# Tuning an antibody Fv against SdhE

The target is the FAD assembly factor SdhE from a Rhodospirillaceae bacterium.

Target sequence: MGETEEDLRRRLYYQAAHRGMKESDLLLGTFAKVHLPRFDATQLAEFDRLLQLQDRDILYWRLGQEPLPPEHDGPVMRLLLAFTLVAGFSISEKR

Starting heavy (HC) and light (LC) variable domains, each numbered sequentially: VH: EVQLVESGGGLVQPGGSLRLSCAASGFTLSLYLMHWVRQAPGKGLEWVASISTVFGTTSYADSVKGRFTISADTSKNTAYLQMNSLRAEDTAVYYCARNTSKGMDYWGQGTLVTVSS VL: DIQMTQSPSSLSASVGDRVTITCRASQSSPKGVAWYQQKPGKAPKLLIYSATTLHSGVPSRFSGSRSGTDFTLTISSLQPEDFATYYCQQQKGTTVTFGQGTKVEIK

Computed backbone of the complex, before any changes:
């Protein structure tokens, strides 16, 4: 943890928006764009851990196809699984 | 601004075929589990079929297996229900709905399918 | 193969009454149930998900509870606009099952 909180938010947004899968980029990138500016240090740490999970698992839980394991049940994960994307909201890795 | 618009319903004879469409706007279809749910006149809700395009998974109610096929075209943001070998008991309003772990939070207006001689 | 047994199939109640609708799942399994309200000629609306969580914009007089495989929807003080049919629903994987519905009549 040698980074400022602003550097951390920038890194987490980049990681959320560049998962390498269109659905994950859109879900996690949009979620990060909406929520990262408002997260406190505890929420940022939870989101950092969340981003280490496999996209396949996150999507399974979000779609209700598998139940969320208790060890991953936290406030930020609940926000993500309940998150509603708005059409026209786009994530750009470029400019 | 989320909308689901079903179309393709109508009158068809027993043994006939019909293709329903569910045009989605205001959200990306591949980020949701999509369902067809039907309701016969004066009856309850009956789940018909589901598709998860991100995982390529489909499932069907026993009453329609082998006769109905759910599909989606993510480039058109549209789900489909191909209904073959139609029977009188398939007469219903057909809804499409999107789903997450929160359940089915948006439904279309429904399209009526009538199977009658 | 989840079956949902919903009771009662109909009930009549007065404005202000506490109304309770129950739903029993044949299997103890995934994330609990969702509850829907449907008014005549309209598509269903989500009320409660994950057995107890109130959907955004739903009045606080609605609540859900769970005891094992038994689920309950409660309307604490029935209002005239609550005249509707209510459905419970469970998801397992991509498979979905609805209860048969409960018609609530105001009177």
């Amino acid at each position: 943890m040698g980074e400022t909180e602003e550097d951390l938010r920038r890194r987490l947004y980049y990681q959320a928006a560049h998962r390498g899968m269109k659905e994950s980029d859109l879900l996690l990138g949009t979620f990060a764009k909406v929520h990262l500016p408002r997260f406190d240090a505890t929420q940022l740490a939870e989101f950092d851990r969340l981003l280490q999970l496999q996209d396949r698992d996150i999507l399974y839980w979000r779609l209700g196809q598998e139940p969320l394991p208790p060890e991953h049940d936290g406030p930020v994960m609940r926000l993500l699984l309940a998150f509603t994307l708005v059409a026209g909201f786009s994530i750009s890795e470029k400019r | 601004e989320v909308q689901l618009v079903e179309s393709g319903g109508g009158l068809v004879q027993p043994g006939g075929s019909l293709r329903l469409s569910c045009a989605a706007s205001g959200f990306t279809l591949s980020l949701y589990l999509m369902h067809w749910v039907r309701q016969a006149p004066g009856k309850g809700l009956e789940w018909v079929a589901s598709i998860s395009t991100v995982f390529g998974t489909t499932s069907y109610a026993d009453s329609v297996k082998g006769r109905f096929t759910i599909s989606a075209d993510t480039s058109k943001n549209t789900a489909y229900l191909q209904m073959n070998s139609l029977r009188a008991e398939d007469t219903a309003v057909y809804y499409c709905a999107r789903n997450t772990s929160k359940g089915m939070d948006y439904w279309g207006q429904g399209t009526l399918v009538t199977v009658s001689s | 193969d989840i079956q949902m047994t919903q009771s009662p199939s109909s009930l009549s109640a007065s404005v202000g009454d506490r109304v309770t609708i129950t739903c029993r799942a044949s299997q103890s399994s995934p994330k609990g149930v969702a509850w829907y309200q449907q008014k005549p000629g309209k598509a269903p609306k989500l009320l409660i998900y994950s057995a107890t969580t109130l959907h955004s914009g739903v009045p606080s007089r609605f609540s859900g509870s769970r005891s094992g495989t038994d689920f309950t929807l409660t309307i604490s003080s029935l209002q005239p606009e609550d005249f509707a049919t209510y459905y419970c629903q469970q998801q397992k994987g991509t498979t979905v099952t609805f209860g048969q519905g409960t018609k609530v009549e105001i009177k």

Every structure and binding change here is a computer prediction, not a measurement.

## Trial 1: HC T57S/R98K

In the starting design, our first lead, HC Thr57 grazes target Gln65 and HC Arg98 grazes target Thr84. Under T57S/R98K, predicted binding is far worse. The model cannot place the variant reliably, so no contacts explain why such conservative swaps cost so much.

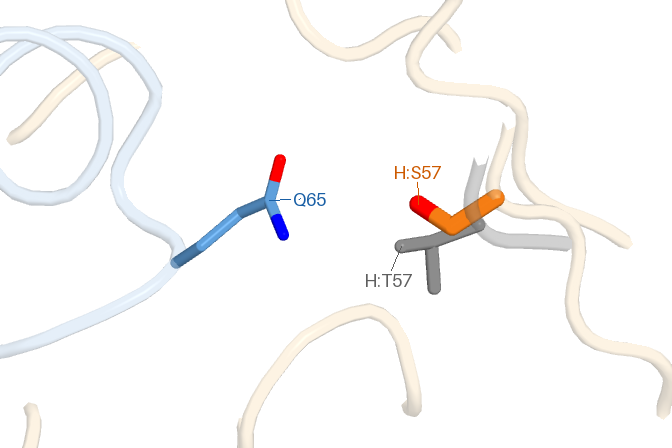
HC T57S beside target Gln65, with the old side chain gray, the new one orange and the target blue. These views use one predicted model apiece and draw its polar contacts as dashes; only those that persist from model to model count as bonds in the text.

## Trial 2: HC G26M/T57H/R98N

HC Gly26 brushes target Leu85 and Val86, while HC Thr57 and Arg98 just reach target Gln65 and Thr84. In the model, this variant seems to bind much less strongly than the current lead. No dependable complex emerges. Positions 57 and 98 have again changed together, so either could be the sensitive one.

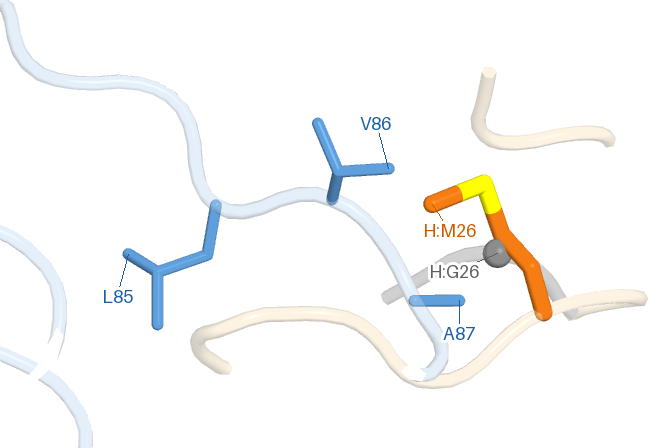
HC G26M, overlaid on the earlier design's pose, near target Leu85, Val86 and Ala87.

## Trial 3: HC T28W/L31P/S101L

HC Thr28 rests on target Leu26, and HC Leu31 on target Glu23, Leu26 and Leu85. HC Ser101 shares a backbone-to-backbone hydrogen bond with target Arg62. For the binder carrying these swaps, predicted association is strongly disfavored relative to the current lead. Its placement is uncertain. Proline may distort the first heavy-chain loop, or tryptophan may crowd it.

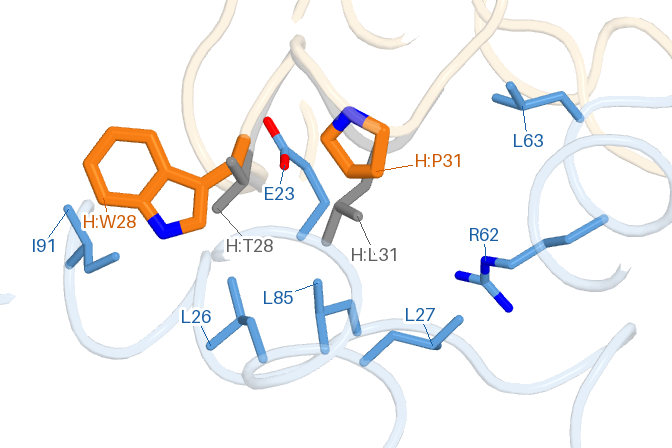
HC L31P and T28W with target residues including Glu23, Leu26 and Leu85.

## Trial 4: HC F27L/N99V/K102T

HC Phe27 has no consistent target contact, HC Asn99 skims target Leu63, and HC Lys102 lies against target Ala82. The computed verdict on this variant is a severely impaired binder. Without a trustworthy structure, the cause stays open.

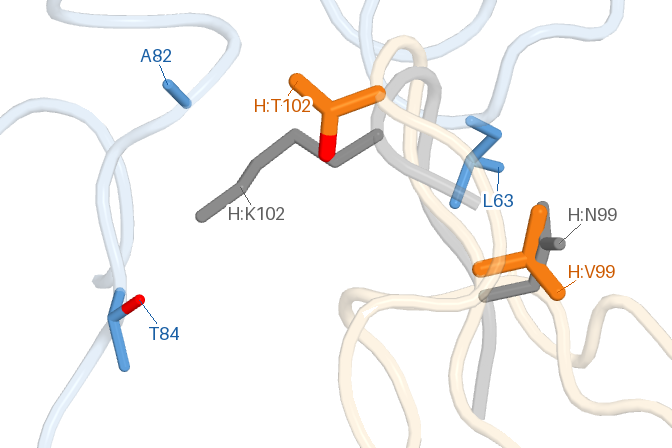
HC K102T and N99V with target Leu63, Ala82 and Thr84.

## Trial 5: HC T28L and LC Q91V

HC Thr28 sits against target Leu26. LC Gln91 hydrogen-bonds to the backbone of target Leu63 and Gly64 and leans on the latter. When it comes to this pair of swaps, predicted binding gets much worse. The model finds no convincing arrangement. Valine's side chain cannot form glutamine's hydrogen bonds, which makes the LC swap a plausible suspect.

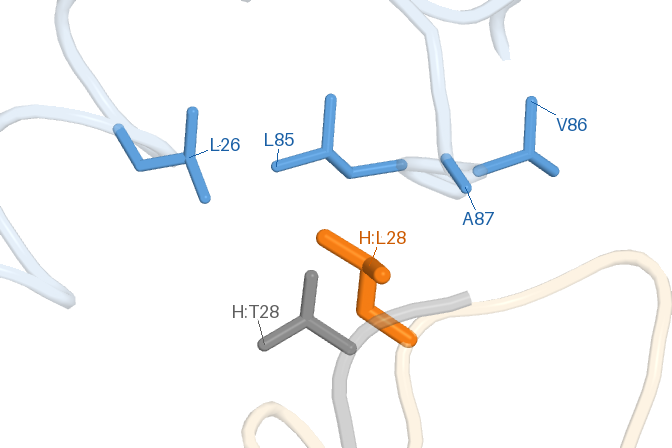
HC T28L with target Leu26, Leu85, Val86 and Ala87.

## Trial 6: HC G26I/R98Q

HC Gly26 lightly contacts target Leu85 and Val86, as HC Arg98 does target Thr84. Under G26I/R98Q, interaction is expected to be heavily disfavored. The binding geometry is unresolved. Lysine, asparagine and glutamine at HC 98 have all accompanied large losses, suggesting that arginine matters, perhaps by supporting the third heavy-chain loop.

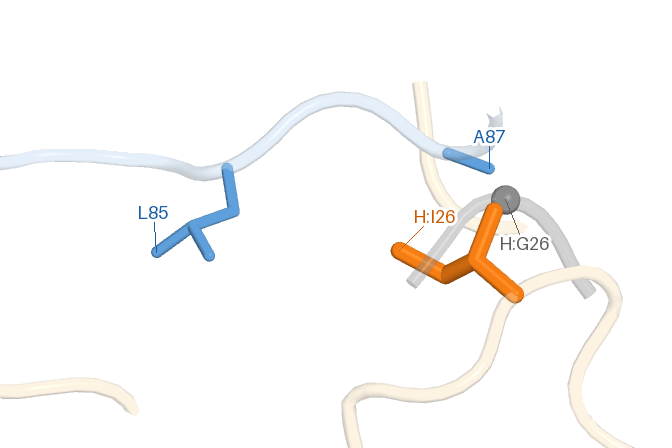
HC G26I, overlaid on the earlier design's pose, near target Leu85 and Ala87.

## Trial 7: HC Y32K/F55W/N99G

HC Tyr32 hydrogen-bonds to target Arg62, HC Phe55 nestles among target Arg56, Leu59, Tyr60 and Leu63, and HC Asn99 grazes that same Leu63. Under these swaps, modelled binding is far worse. With no reliable complex, we can only guess: lysine may repel target Arg62, tryptophan may be too large, or glycine may loosen its loop.

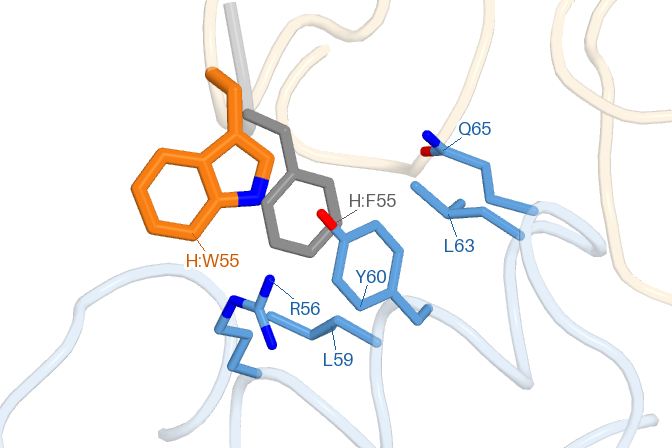
HC F55W, overlaid on the earlier design's pose, with target Arg56, Leu59, Tyr60, Leu63 and Gln65.

## Trial 8: HC L31I/F55L/S101F

HC Leu31 touches target Glu23, Leu26 and Leu85, HC Phe55 covers the helix around target Tyr60, and HC Ser101 pairs backbones with target Arg62. The prediction suggests that this variant binds less strongly than the current lead.

HC Leu55 still covers much of the helix, and HC Phe101 keeps the backbone bond while reaching target Leu81 and Ala82. However, HC Ile31 and Thr28 miss target Leu26, and HC Ser30 lets go of target Glu23. Those losses may outweigh new hydrogen bonds from HC Tyr32 and Asn99 to the target backbone.

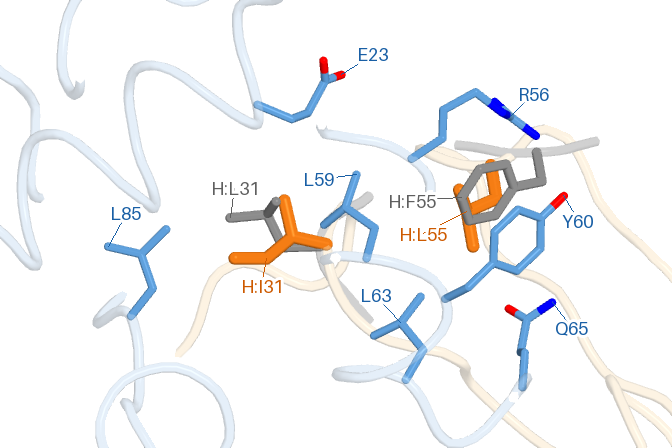
HC F55L and L31I with target residues including Glu23, Leu59, Tyr60 and Leu85.

## Trial 9: HC G26T/T100V

HC Gly26 skims target Leu85 and Val86, and HC Thr100 presses against target Arg62. For the binder carrying G26T/T100V, predicted association is favored, and it becomes the current lead.

HC Thr26 meets target Ala87, while HC Val100 stays on target Arg62. HC Arg98 settles against target Thr84, and HC Ser101 adds contact with target Arg62 and a hydrogen bond to the backbone of target Leu81. HC Tyr32 loses its bond to target Arg62. A snugger third loop may explain the gain, though neither swap can claim it alone.

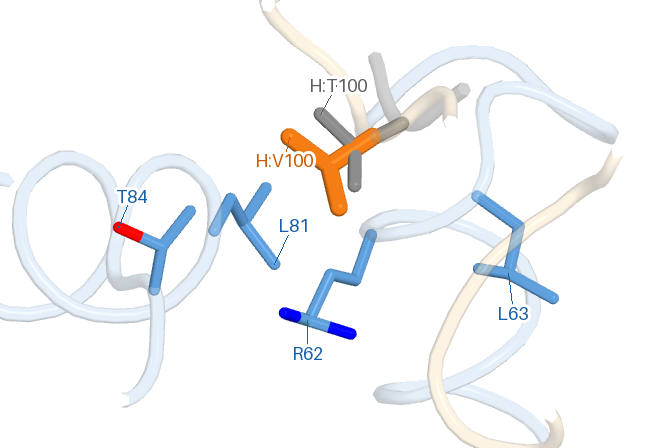
HC T100V with target Arg62, Leu63, Leu81 and Thr84.

## Trial 10: HC Y32W/V54L/S101G

HC Tyr32 now only brushes target Arg62, Leu63, Thr84 and Leu85. HC Val54 touches target Glu23, and HC Ser101 bonds to the backbone of target Arg62 and Leu81. The model's verdict is a greatly impaired binder. It offers no credible placement, but tryptophan could crowd the interface and glycine could make the third loop too flexible.

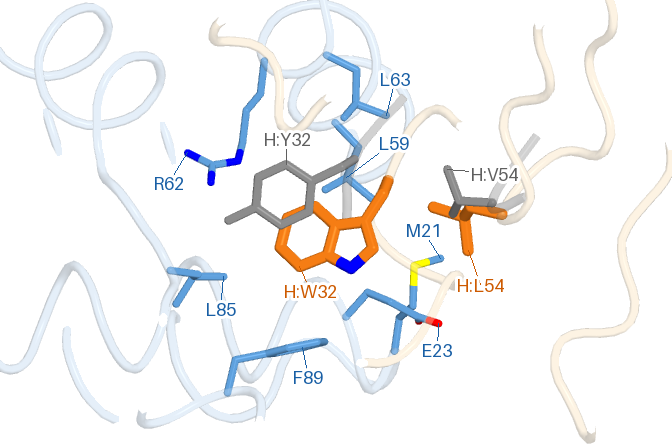
HC V54L and Y32W with target residues including Glu23, Arg62, Leu63 and Leu85.

## Trial 11: HC S52T/M104L

HC Ser52 hydrogen-bonds to target Gln65, while HC Met104 makes no lasting target contact. With S52T/M104L, predicted binding gets worse.

HC Thr52 trades the hydrogen bond for contact with target Leu63. Other contacts form with target Leu27 and Gln65, but HC Ser101 loses its bonds to the backbone of target Arg62 and Leu81. Either swap may shift the third loop off these anchors.

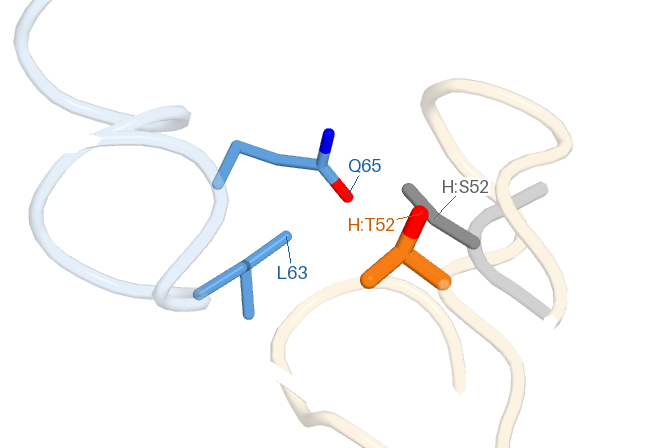
HC S52T with target Leu63 and Gln65.

## Trial 12: HC T28I/S52A and LC K31M

HC Thr28 lies on target Leu26, HC Ser52 bonds to target Gln65, and LC Lys31 just reaches target Gly64. Under this variant, interaction is expected to be favored, and all three swaps join the current lead.

HC Ile28 offers target Leu26 a more hydrophobic partner, and LC Met31 settles on target Gly64. HC Ala52 merely grazes target Leu63, but the backbone of LC Gly93 now bonds to target Gln65. Better nonpolar packing plausibly outweighs the losses, which include the bond from LC Gln91 to target Gly64. The serine's hydrogen bond appears dispensable here.

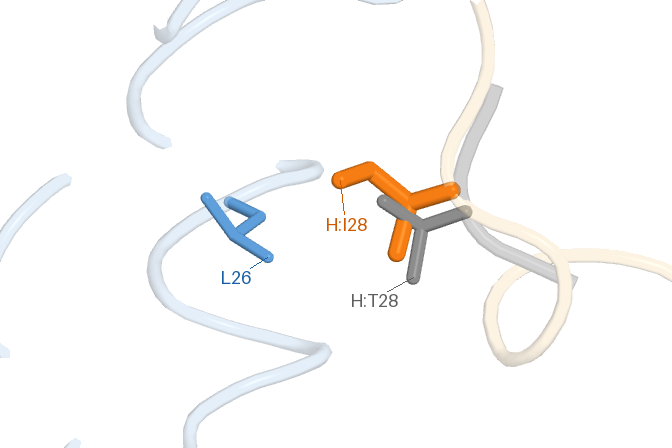
HC T28I beside target Leu26.

## Trial 13: HC N99S/V100T/S101Q

HC Asn99 skims target Leu63, HC Val100 leans on target Arg62, and HC Ser101 bonds to the backbone of target Arg62 and Leu81. Under these swaps, computed binding is better, making this the current lead.

HC Ser99 remains a light contact, the restored HC Thr100 touches target Arg62 and Leu63, and HC Gln101 keeps the hydrogen bonds while resting on target Arg62. HC Lys102 gains a bond to the backbone of target Ala82, and HC Leu33 takes over from HC Phe55 on target Leu63. Both threonine and valine at HC 100 have appeared in gains, so the fit of the whole loop probably matters more than that choice.

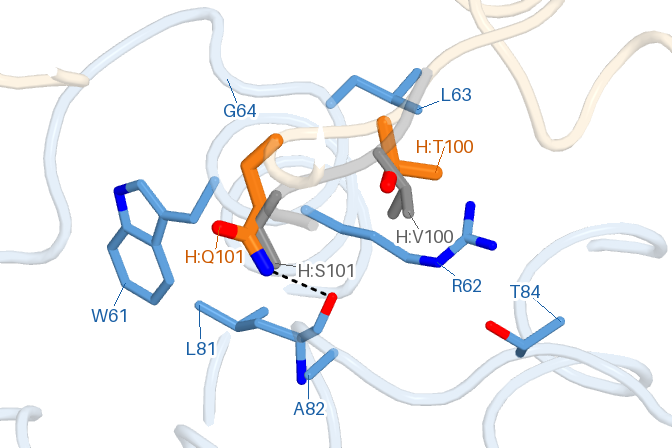
HC S101Q and V100T with target residues including Arg62, Leu63, Leu81 and Ala82.

## Trial 14: HC F27A/L31T and LC T94H

HC Phe27 has no stable target contact. HC Leu31 touches target Glu23 and Leu85, and its backbone bonds to target Arg62. LC Thr94 grazes target Gln65. As modelled, the variant seems to bind far less strongly than the current lead.

HC Thr31 keeps leucine's contacts, LC His94 bonds to target Gln65, and HC Tyr32 bonds to the backbone of target Leu85. Meanwhile, HC Ser30 loses its bond to target Glu23, and HC Thr100 leaves target Leu63. This mixed exchange does not explain so large a drop.

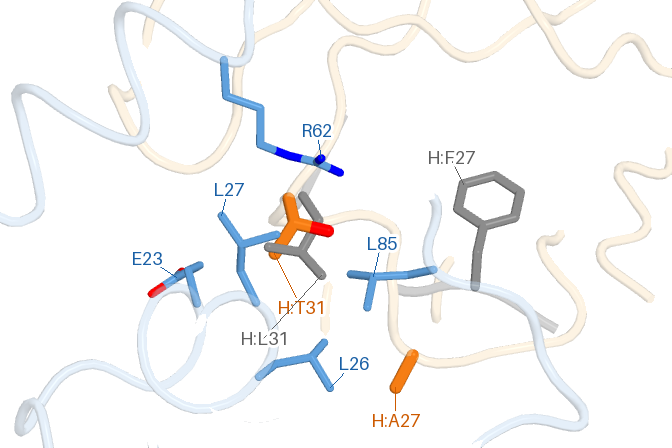
HC L31T and F27A with target Glu23, Leu26, Leu27, Arg62 and Leu85.

## Trial 15: HC T26Y/L31V

HC Thr26 now brushes target Phe89, while HC Leu31 engages target Glu23, Arg62 and Leu85. For the binder carrying T26Y/L31V, predicted association is sharply disfavored relative to the current lead. HC Tyr26 finds no regular partner, and HC Val31 retains only target Glu23. Valine may be too short to span the site as leucine does, although the tyrosine could share the blame.

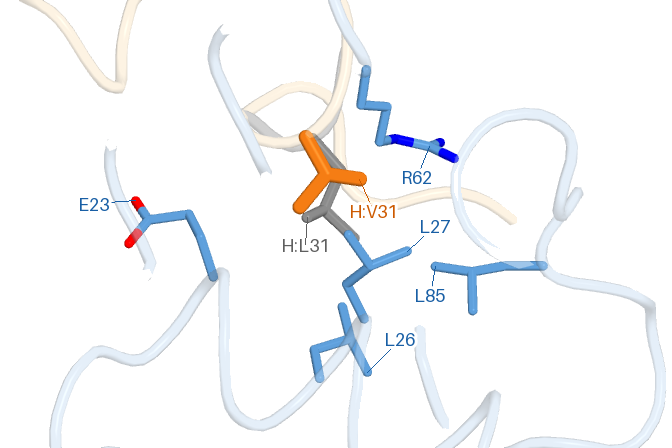
HC L31V with target Glu23, Leu26, Leu27, Arg62 and Leu85.

## Trial 16: HC S99A/T100N and LC Q91N

HC Ser99 grazes target Leu63, HC Thr100 contacts target Arg62 and Leu63, and LC Gln91 bonds to the backbone of target Leu63. The predicted verdict is an impaired binder.

HC Ala99 changes little, HC Asn100 keeps only target Leu63, and LC Asn91 just skims target Gly64, probably too short for glutamine's bond. Hydrogen bonds from HC Ser30, Leu31 and Lys102 also vanish, and extra packing by HC Ile28 and Phe55 apparently cannot compensate.

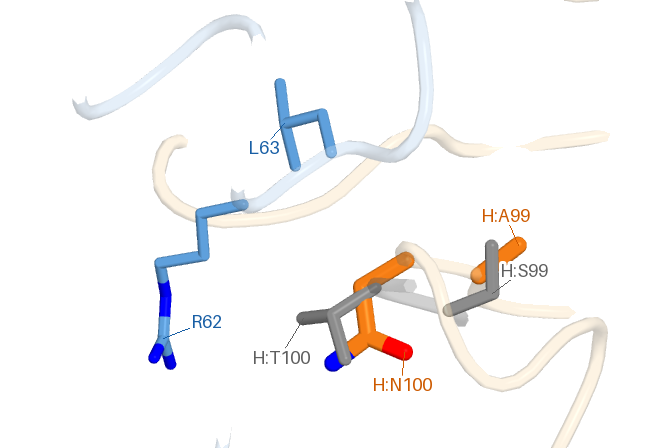
HC T100N and S99A with target Arg62 and Leu63.

## Trial 17: HC L31Y/Y32R/L33F

HC Leu31 engages target Glu23, Arg62 and Leu85, HC Tyr32 lightly touches target Arg62, Leu63, Thr84 and Leu85, and HC Leu33 rests on target Leu63. When it comes to this trio, modelled binding gets much worse. No reliable structure results. The new rings may overfill the site, and the arginine may repel target Arg62.

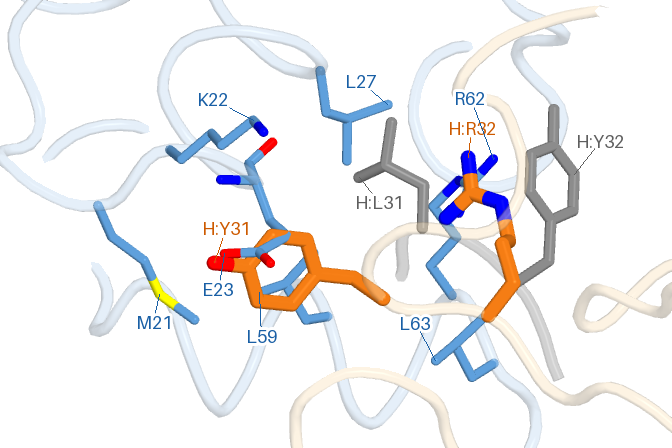
HC L31Y and Y32R, overlaid on the earlier design's pose, with target residues including Glu23, Arg62 and Leu63.

## Trial 18: HC F27I/V54L and LC G93T

HC Phe27 lacks a regular target partner, HC Val54 touches target Glu23, and the backbone of LC Gly93 bonds to target Gln65. Under this variant, interaction is expected to be disfavored.

HC Ile27 likewise finds no partner, LC Thr93 keeps the bond, and HC Leu54 adds target Met21 and Leu59. These contacts do not explain the loss. Every variant replacing HC Phe27 fares worse, so its ring may support the loop from within.

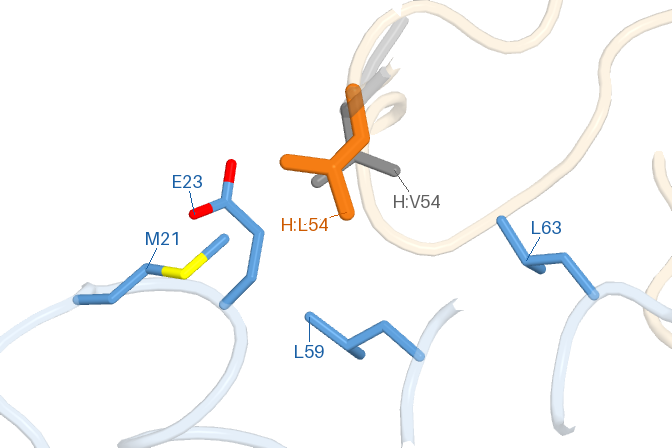
HC V54L with target Met21, Glu23, Leu59 and Leu63.

## The final design

The best design comes from trial 13 and is predicted to bind far better than the start, with a confidently modelled interface. It carries HC G26T/T28I/S52A/N99S/S101Q and LC K31M.

Final sequences: VH: EVQLVESGGGLVQPGGSLRLSCAASTFILSLYLMHWVRQAPGKGLEWVASIATVFGTTSYADSVKGRFTISADTSKNTAYLQMNSLRAEDTAVYYCARSTQKGMDYWGQGTLVTVSS VL: DIQMTQSPSSLSASVGDRVTITCRASQSSPMGVAWYQQKPGKAPKLLIYSATTLHSGVPSRFSGSRSGTDFTLTISSLQPEDFATYYCQQQKGTTVTFGQGTKVEIK

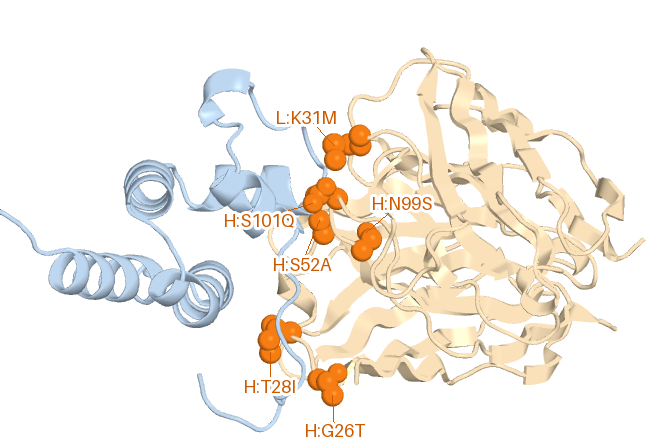
The final complex, with the target pale blue, the binder pale orange and side chains that differ from the start as orange spheres.

## What SdhE wants from a binder

The predictions favor hydrogen bonds to the target's backbone, surrounded by well-fitted packing. HC Gln101 bonds to the backbone of target Arg62 and Leu81, HC Lys102 to that of target Ala82, and LC Gln91 to that of target Leu63. Long polar side chains suit these positions, beside a compact threonine or valine at HC 100. HC Ser30 and the backbone of LC Gly93 add bonds to target Glu23 and Gln65, respectively.

For packing, the favored design puts HC Ile28 on target Leu26, HC Leu31 between target Glu23 and Leu85, HC Leu33 on target Leu63, HC Val54 on target Glu23, HC Phe55 on the helix around target Tyr60, and LC Met31 on target Gly64.

No swap is tested alone, so each preference is an inference. Still, the predictions argue against replacing HC Phe27, Leu31, Arg98 or LC Gln91, against a positive charge or extra bulk at HC 32, and against gaining packing at the cost of hydrogen bonds to the target's backbone.